Student: How does a nanobody grip a helical surface where aromatic and aliphatic side chains lie among acidic ones? Burying the first kind is usually favorable, but the acids need partners if they lose their water. The target is Trafficking protein particle complex subunit 2-like, from Sternorrhyncha.

Target sequence: MANRYYFVMVGREDNPLYQRGFSCKEANDNENKYYYEFIAHASLDLLDEQVWQTDHMYLKTIDKFNDMMVSAFVTPTGVKFLMVHDSKNEEGIKKFFTSVYELFIKYSLNPFYKINTPINSTYFDSKVNFLGRKFLTGN

Starting nanobody: EVQLQASGGGLVQAGGSLRLSCAASRSSSRILVMGWYRQAPGKQRELVASITKRGVPRYPDSVKGRFAISRDNAENTVYLQMNSLKPEDTAVYYCNTLTSSGRLFWGQGTQVTVSS

In silico complex, binder last:
């Protein structure tokens, strides 16, 4: 009965930067992660329209697909955070996005990180996992 | 039910080009996203390109600038133009689609082999 969360970071040219599931037992299975990836990608069309109409980074729910919702957060530099989920936990998702944004800023200042490229850091991943436990799943 | 027919794979020398195509059968559900994934021996399957019904493409950095995805909505067909091919691009390439019914369908793979 745990809610499912699939987090995606997408670069300025809609290129994937990072992705991770939380409480998605079958999402660690190859079939289900592709499903959530495609839902997130389909929602980018709607995100591009809504970003034009607001100055807020957190956009709340921007898309719905079956029993899944997509919540969004867009940084000033155009990096897009998406959460594909079946929860009612918009407050937790907002806190998660805000905390990951702070982490991403610090990570982006690393001189070995090339801007707008995939994040391949076990440290970053462990921190995101901690934030997911703290704000999303409560584990 | 969507059936996917992929074609265009083969053997090519490094620096060469190939064009993959994938046609989706008719369905009562609309096709929302079409894409290409690849899997090399001993590696996990990875996104190569995807495209929404509005024509917005997505690429990983490993192929960006070299690969181009396009889509013919009237024919329910997706194309992948692969340029400047490298031996690292050698893999089985799979097309797939997400429909409005919320289902993900996969085609059979087509082998792409890039010799040095």
């Amino acid at each position: 009965m745990a809610n499912r969360y699939y987090f995606v970071m997408v670069g300025r040219e809609d290129n994937p930067l990072y992705q991770r599931g939380f409480s998605c037992k079958e999402a660690n299975d190859n079939e289900n992660k592709y499903y959530y990836e495609f839902i997130a990608h389909a929602s980018l069309d709607l995100l591009d329209e809504q970003v034009w109409q607001t100055d807020h980074m957190y956009l709340k729910t921007i898309d719905k697909f079956n029993d899944m919702m997509v919540s969004a957060f867009v940084t000033p530099t155009g990096v897009k955070f998406l959460m594909v989920h079946d929860s009612k936990n918009e407050e937790g998702i907002k806190k998660f996005f805000t905390s990951v944004y702070e982490l991403f800023i610090k990570y982006s200042l690393n001189p070995f990180y090339k801007i707008n490229t995939p994040i391949n850091s076990t440290y970053f991943d462990s921190k995101v996992n901690f934030l997911g436990r703290k704000f999303l799943t409560g584990n | 039910e969507v059936q996917l027919q992929a074609s265009g794979g083969g053997l090519v020398q490094a620096g060469g080009s190939l064009r993959l195509s994938c046609a989706a059968s008719r369905s009562s559900s609309r096709i929302l996203v079409m894409g290409w994934y690849r899997q090399a021996p001993g590696k996990q399957r990875e996104l190569v390109a995807s495209i929404t019904k509005r024509g917005v493409p997505r690429y990983p950095d490993s192929v960006k600038g070299r690969f181009a995805i396009s889509r013919d909505n009237a024919e329910n067909t997706v194309y992948l133009q692969m340029n400047s091919l490298k031996p690292e691009d050698t893999a089985v390439y799979y097309c797939n689609t997400l429909t409005s019914s919320g289902r993900l369908f996969w085609g059979q793979g087509t082998q792409v082999t890039v010799s040095s």

Tutor: We can compare candidates with the incumbent, the best design so far. Every structure, and every verdict on binding, comes from computation rather than measurement. Numbering is sequential along each chain, with no antibody scheme.

Student: What does G35S/N96H do?

Tutor: It ranks worse than the start. Binder Gly35 in CDR1 grazes target Phe38, and Asn96 in CDR3 rests against the same ring. Larger side chains may crowd it, but the candidate has no reliable pose, and neither mutation can be blamed alone.

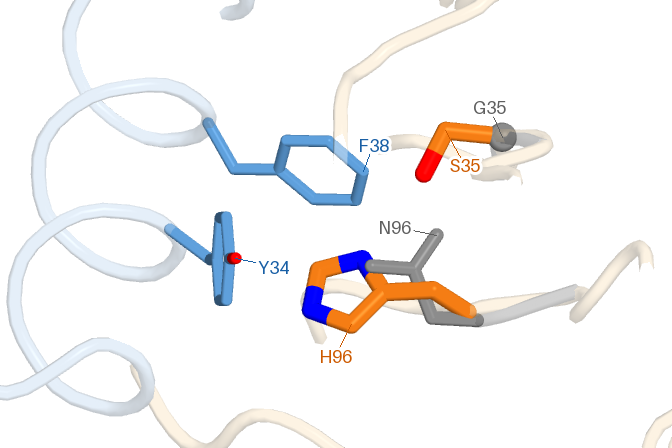
G35S/N96H laid onto the earlier pose near target Tyr34 and Phe38, with old side chains gray, new ones orange and target residues blue. Dashes in these pictures mark polar contacts in a single prediction; the description keeps to bonds found in a majority of the models.

Student: And L32V/L98F?

Tutor: Predicted binding is greatly reduced. In the incumbent, CDR1 Leu32 and CDR3 Leu98 both meet target Phe65, and Leu98 also reaches target Tyr35, Phe38 and Ile39. The replacements remain hydrophobic, so shape probably matters, although their placement is uncertain.

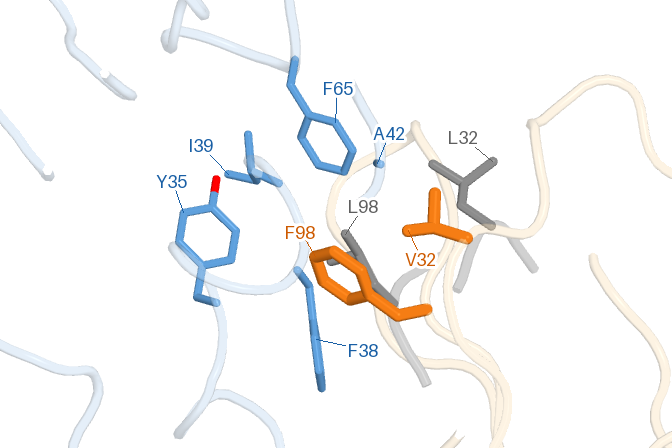
L32V/L98F with target Tyr35, Phe38, Ile39 and Phe65.

Student: What about S50G, in CDR2?

Tutor: It ranks far worse. Binder Ser50 lies against target Phe38 and hydrogen-bonds to target His41. Glycine has no side chain for either job, a plausible cause, though no dependable pose emerges.

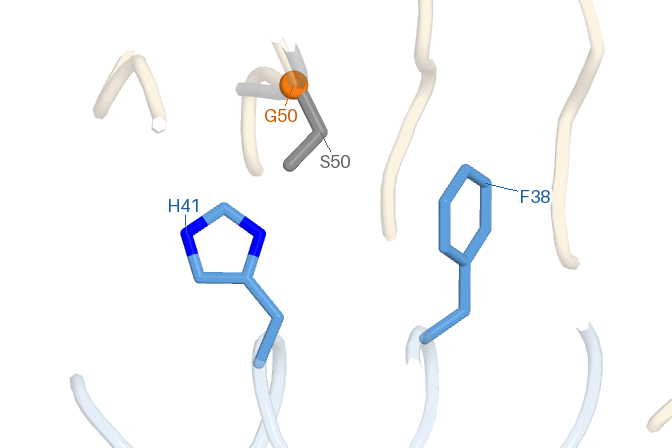
S50G laid onto the earlier pose beside target Phe38 and His41.

Student: How does R58L fare?

Tutor: The modelled interaction gets stronger, making this the incumbent. CDR2 Arg58 touches target Pro16 and His41; leucine keeps both and adds target Val10. Binder Tyr59 also gains a hydrogen bond between its backbone and that of target Asp14, and binder Lys64 gains one to the backbone of target Glu13. A shorter, nonpolar side chain may let this stretch settle against the target's loop.

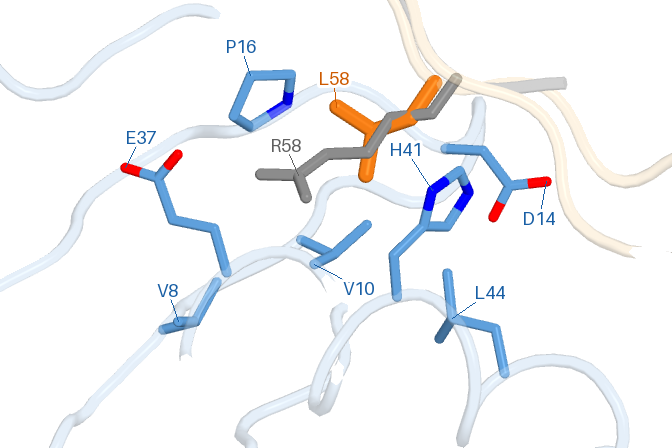
R58L with target Val10, Asp14, Pro16 and His41.

Student: What happens with G35A?

Tutor: It ranks worse, so glycine stays. Alanine makes fuller contact with target Phe38, but binder Ser50 loses that ring, and framework Arg45 loses its packing and backbone hydrogen bond with target Tyr34. Although binder Leu104 gains target Tyr35, even a methyl group seems to disturb the surrounding fit.

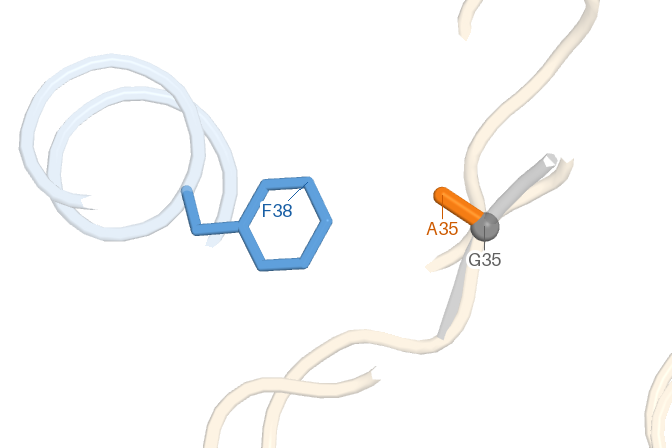
G35A beside target Phe38.

Student: And L98Y?

Tutor: Predicted binding is essentially unchanged, and the incumbent stays. The pose differs, however. Tyrosine keeps target Phe65 but trades target Tyr35, Phe38 and Ile39 for Ala42 and Asp63, hydrogen-bonding to the latter. A similar rank can conceal a different interface.

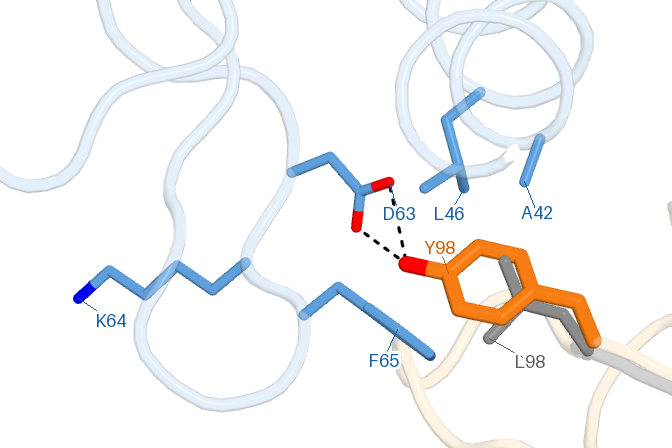
L98Y, with the old binder laid onto the new pose, near target Ala42, Asp63 and Phe65.

Student: What does S50Y give?

Tutor: A much weaker modelled interaction, with no trustworthy pose. Tyrosine retains a hydroxyl but is probably too bulky for serine's place by target Phe38 and His41. Together with glycine, it suggests a need for something small and polar.

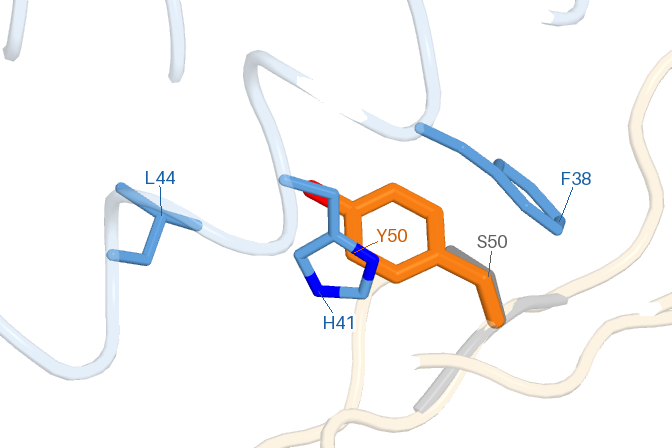
S50Y laid onto the earlier pose near target Phe38, His41 and Leu44.

Student: How about P57A, in CDR2?

Tutor: It ranks far better and becomes the incumbent. Proline only brushes target Asp14 and His41, and alanine only Asp14. The gains lie elsewhere: binder Leu58 exchanges target Pro16 for Asp14 and Leu44, and the backbone of binder Gly102 hydrogen-bonds to target Asn66. Removing proline's ring may free the loop to seat itself better.

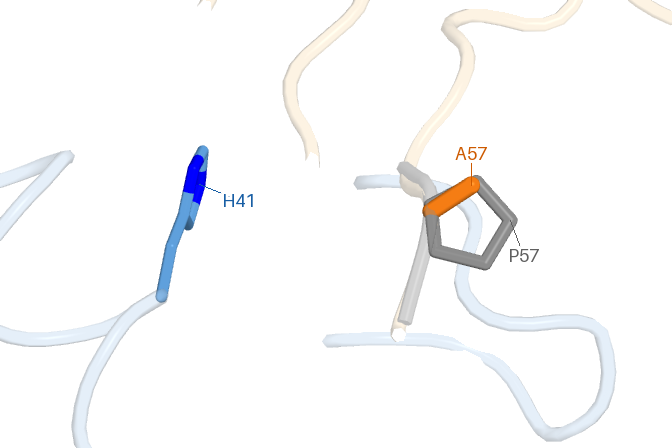
P57A beside target His41.

Student: And A57Q at that same position?

Tutor: It ranks about the same, so alanine stays. Glutamine likewise just skims target Asp14. That fits the idea that losing proline matters more than which of these two replaces it.

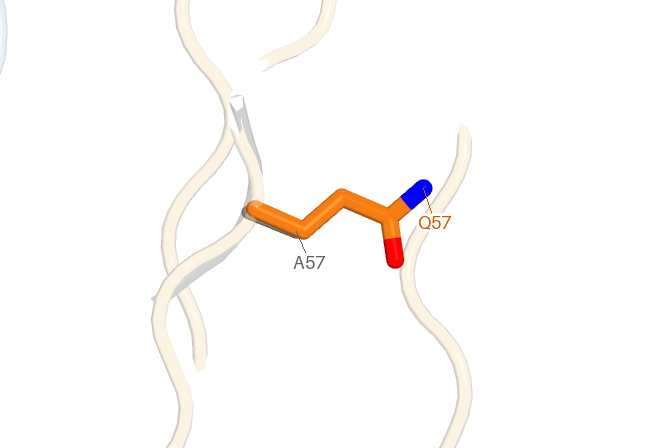
A57Q, with no target residue near enough to draw.

Student: What comes of L104V, in CDR3?

Tutor: Predicted binding is sharply reduced. Binder Leu104 spans target Tyr34, Tyr35 and Phe38, whereas valine reaches only Tyr35. The backbone hydrogen bonds from binder Arg45 to target Tyr34 and binder Gly102 to target Asn66 also vanish. Valine appears too short to cover this aromatic cluster.

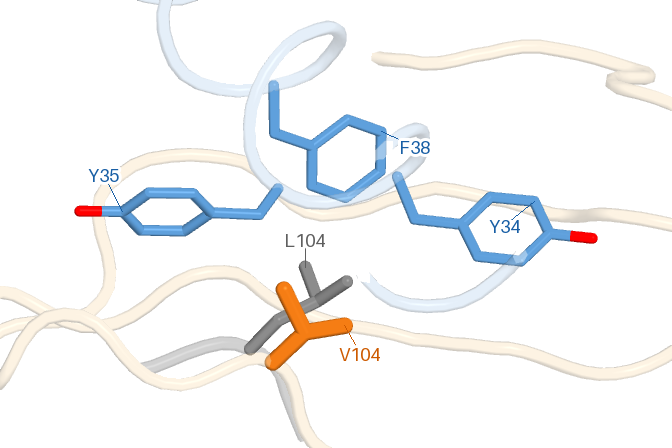
L104V with target Tyr34, Tyr35 and Phe38.

Student: And V56R, in CDR2?

Tutor: The modelled interaction gets weaker. Arginine keeps valine's contact with target Leu44, adding salt bridges to target Asp14 and Asp48 and a backbone hydrogen bond to target His41. But it approaches positively charged target Lys80. Binder Leu58 also trades target Val10 and Leu44 for Pro16, and binder Gly102 loses its hydrogen bond. Those costs may outweigh the new charge pairs.

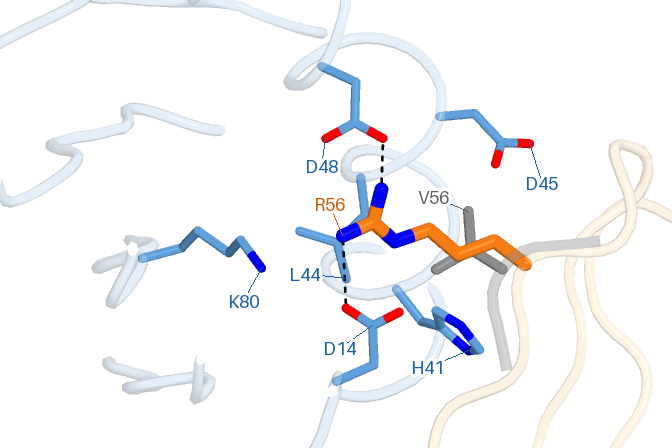
V56R with target Asp14, Leu44, Asp48 and Lys80.

Student: What about L98W/G102D?

Tutor: This candidate ranks far worse and cannot be placed with confidence. Tryptophan might overfill leucine's space by target Phe38 and Phe65, or aspartate might disturb the CDR3 backbone that bonds to target Asn66. The pair cannot tell us which.

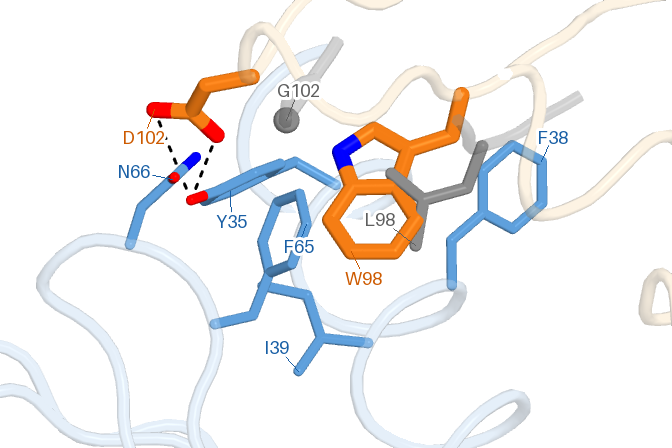
L98W/G102D with target Tyr35, Phe38, Ile39, Phe65 and Asn66.

Student: How does L58R/L104I compare?

Tutor: Predicted binding is much reduced. Binder Arg58 keeps target Asp14 and His41 but lacks leucine's contacts with target Val10 and Leu44. Binder Ile104 keeps target Tyr34 and Tyr35 but misses Phe38. Framework hydrogen bonds to target Glu37 and Tyr34 go too. Both positions lose nonpolar contact, so either could contribute.

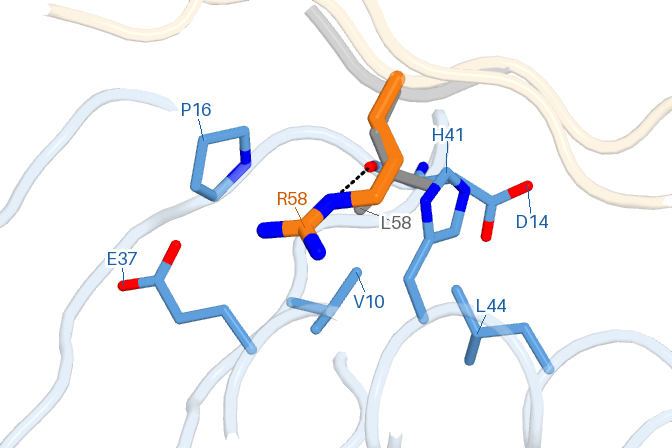
L58R with target Val10, Asp14, His41 and Leu44.

Student: And K53Y/V56R?

Tutor: Predicted binding is improved, and both mutations enter the incumbent. In CDR2, Lys53 has a backbone hydrogen bond to target Asp45, which Tyr53 hardly contacts. Binder Arg56 again bridges target Asp14 and Asp48 near Lys80, but now hydrogen-bonds to the backbone of target Leu44. Binder Leu58 loses target Val10 yet keeps Leu44. Since V56R alone ranks worse, K53Y seems to help in its company, though tyrosine's own contacts don't explain how.

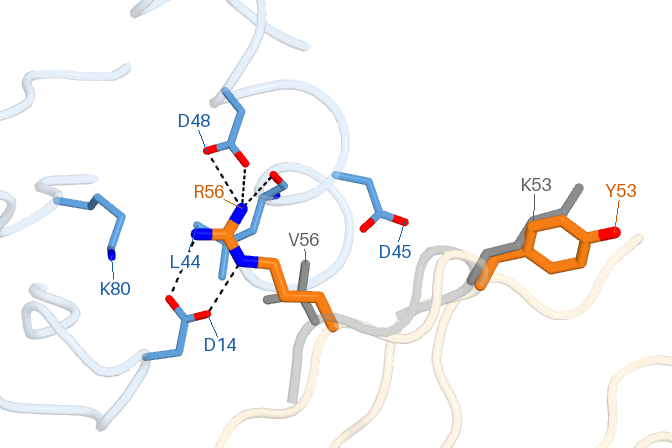
K53Y/V56R with target Asp14, Leu44, Asp45, Asp48 and Lys80.

Student: What does N96F/L98K do?

Tutor: The modelled interaction gets far weaker, and the pose shifts. Binder Phe96 meets target Phe38, as asparagine does. Binder Lys98 keeps target Phe65 and forms a salt bridge with target Asp63, but abandons target Tyr35, Phe38 and Ile39. Framework Tyr37 also loses target Tyr34 and Glu37. The new contacts apparently cannot replace that packing, though neither mutation is isolated.

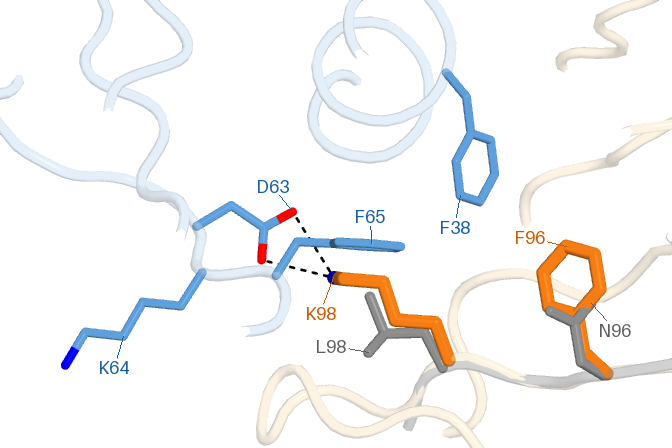
N96F/L98K, with the old binder laid onto the new pose, near target Phe38, Asp63 and Phe65.

Student: And T52S?

Tutor: Predicted binding is about level, so threonine stays. Serine preserves this CDR2 position's hydrogen bond to target Asp45 while losing the packing against it. The hydroxyl seems to matter more than the methyl.

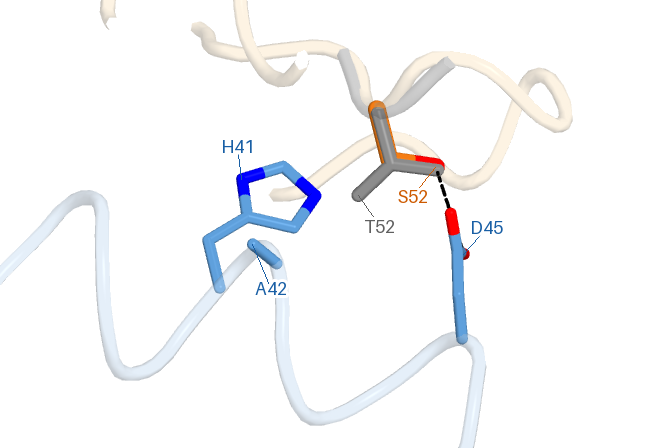
T52S with target His41, Ala42 and Asp45.

Student: Which design is best overall?

Tutor: The one carrying K53Y/V56R/P57A/R58L. It ranks far better than the start, and its interface is confidently predicted.

Its sequence: EVQLQASGGGLVQAGGSLRLSCAASRSSSRILVMGWYRQAPGKQRELVASITYRGRALYPDSVKGRFAISRDNAENTVYLQMNSLKPEDTAVYYCNTLTSSGRLFWGQGTQVTVSS

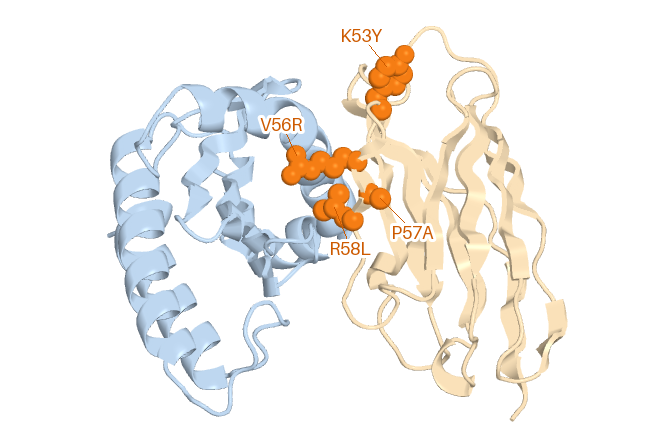
The whole final complex, target pale blue and binder pale orange, with the side chains that differ from the start as orange spheres.

Student: So what does this target want from a binder?

Tutor: The predictions favor close coverage of target Tyr34, Tyr35, Phe38 and Phe65. On the binder, Leu98 and Leu104 supply it, supported by Leu32, Val33, Asn96 and framework Tyr37, Arg45 and Trp106, with glycine leaving room at 35.

In CDR2, they favor small hydroxyl side chains at 50 and 52 for target His41 and Asp45, alanine or glutamine over proline at 57, and leucine at 58 against target His41 and Leu44. Binder Arg56 pairs with target Asp14 and Asp48, but is favored here only alongside binder Tyr53.

They argue against enlarging binder position 35, removing or greatly enlarging the side chain at 50, shortening 104, or gaining salt bridges at the expense of hydrophobic fit.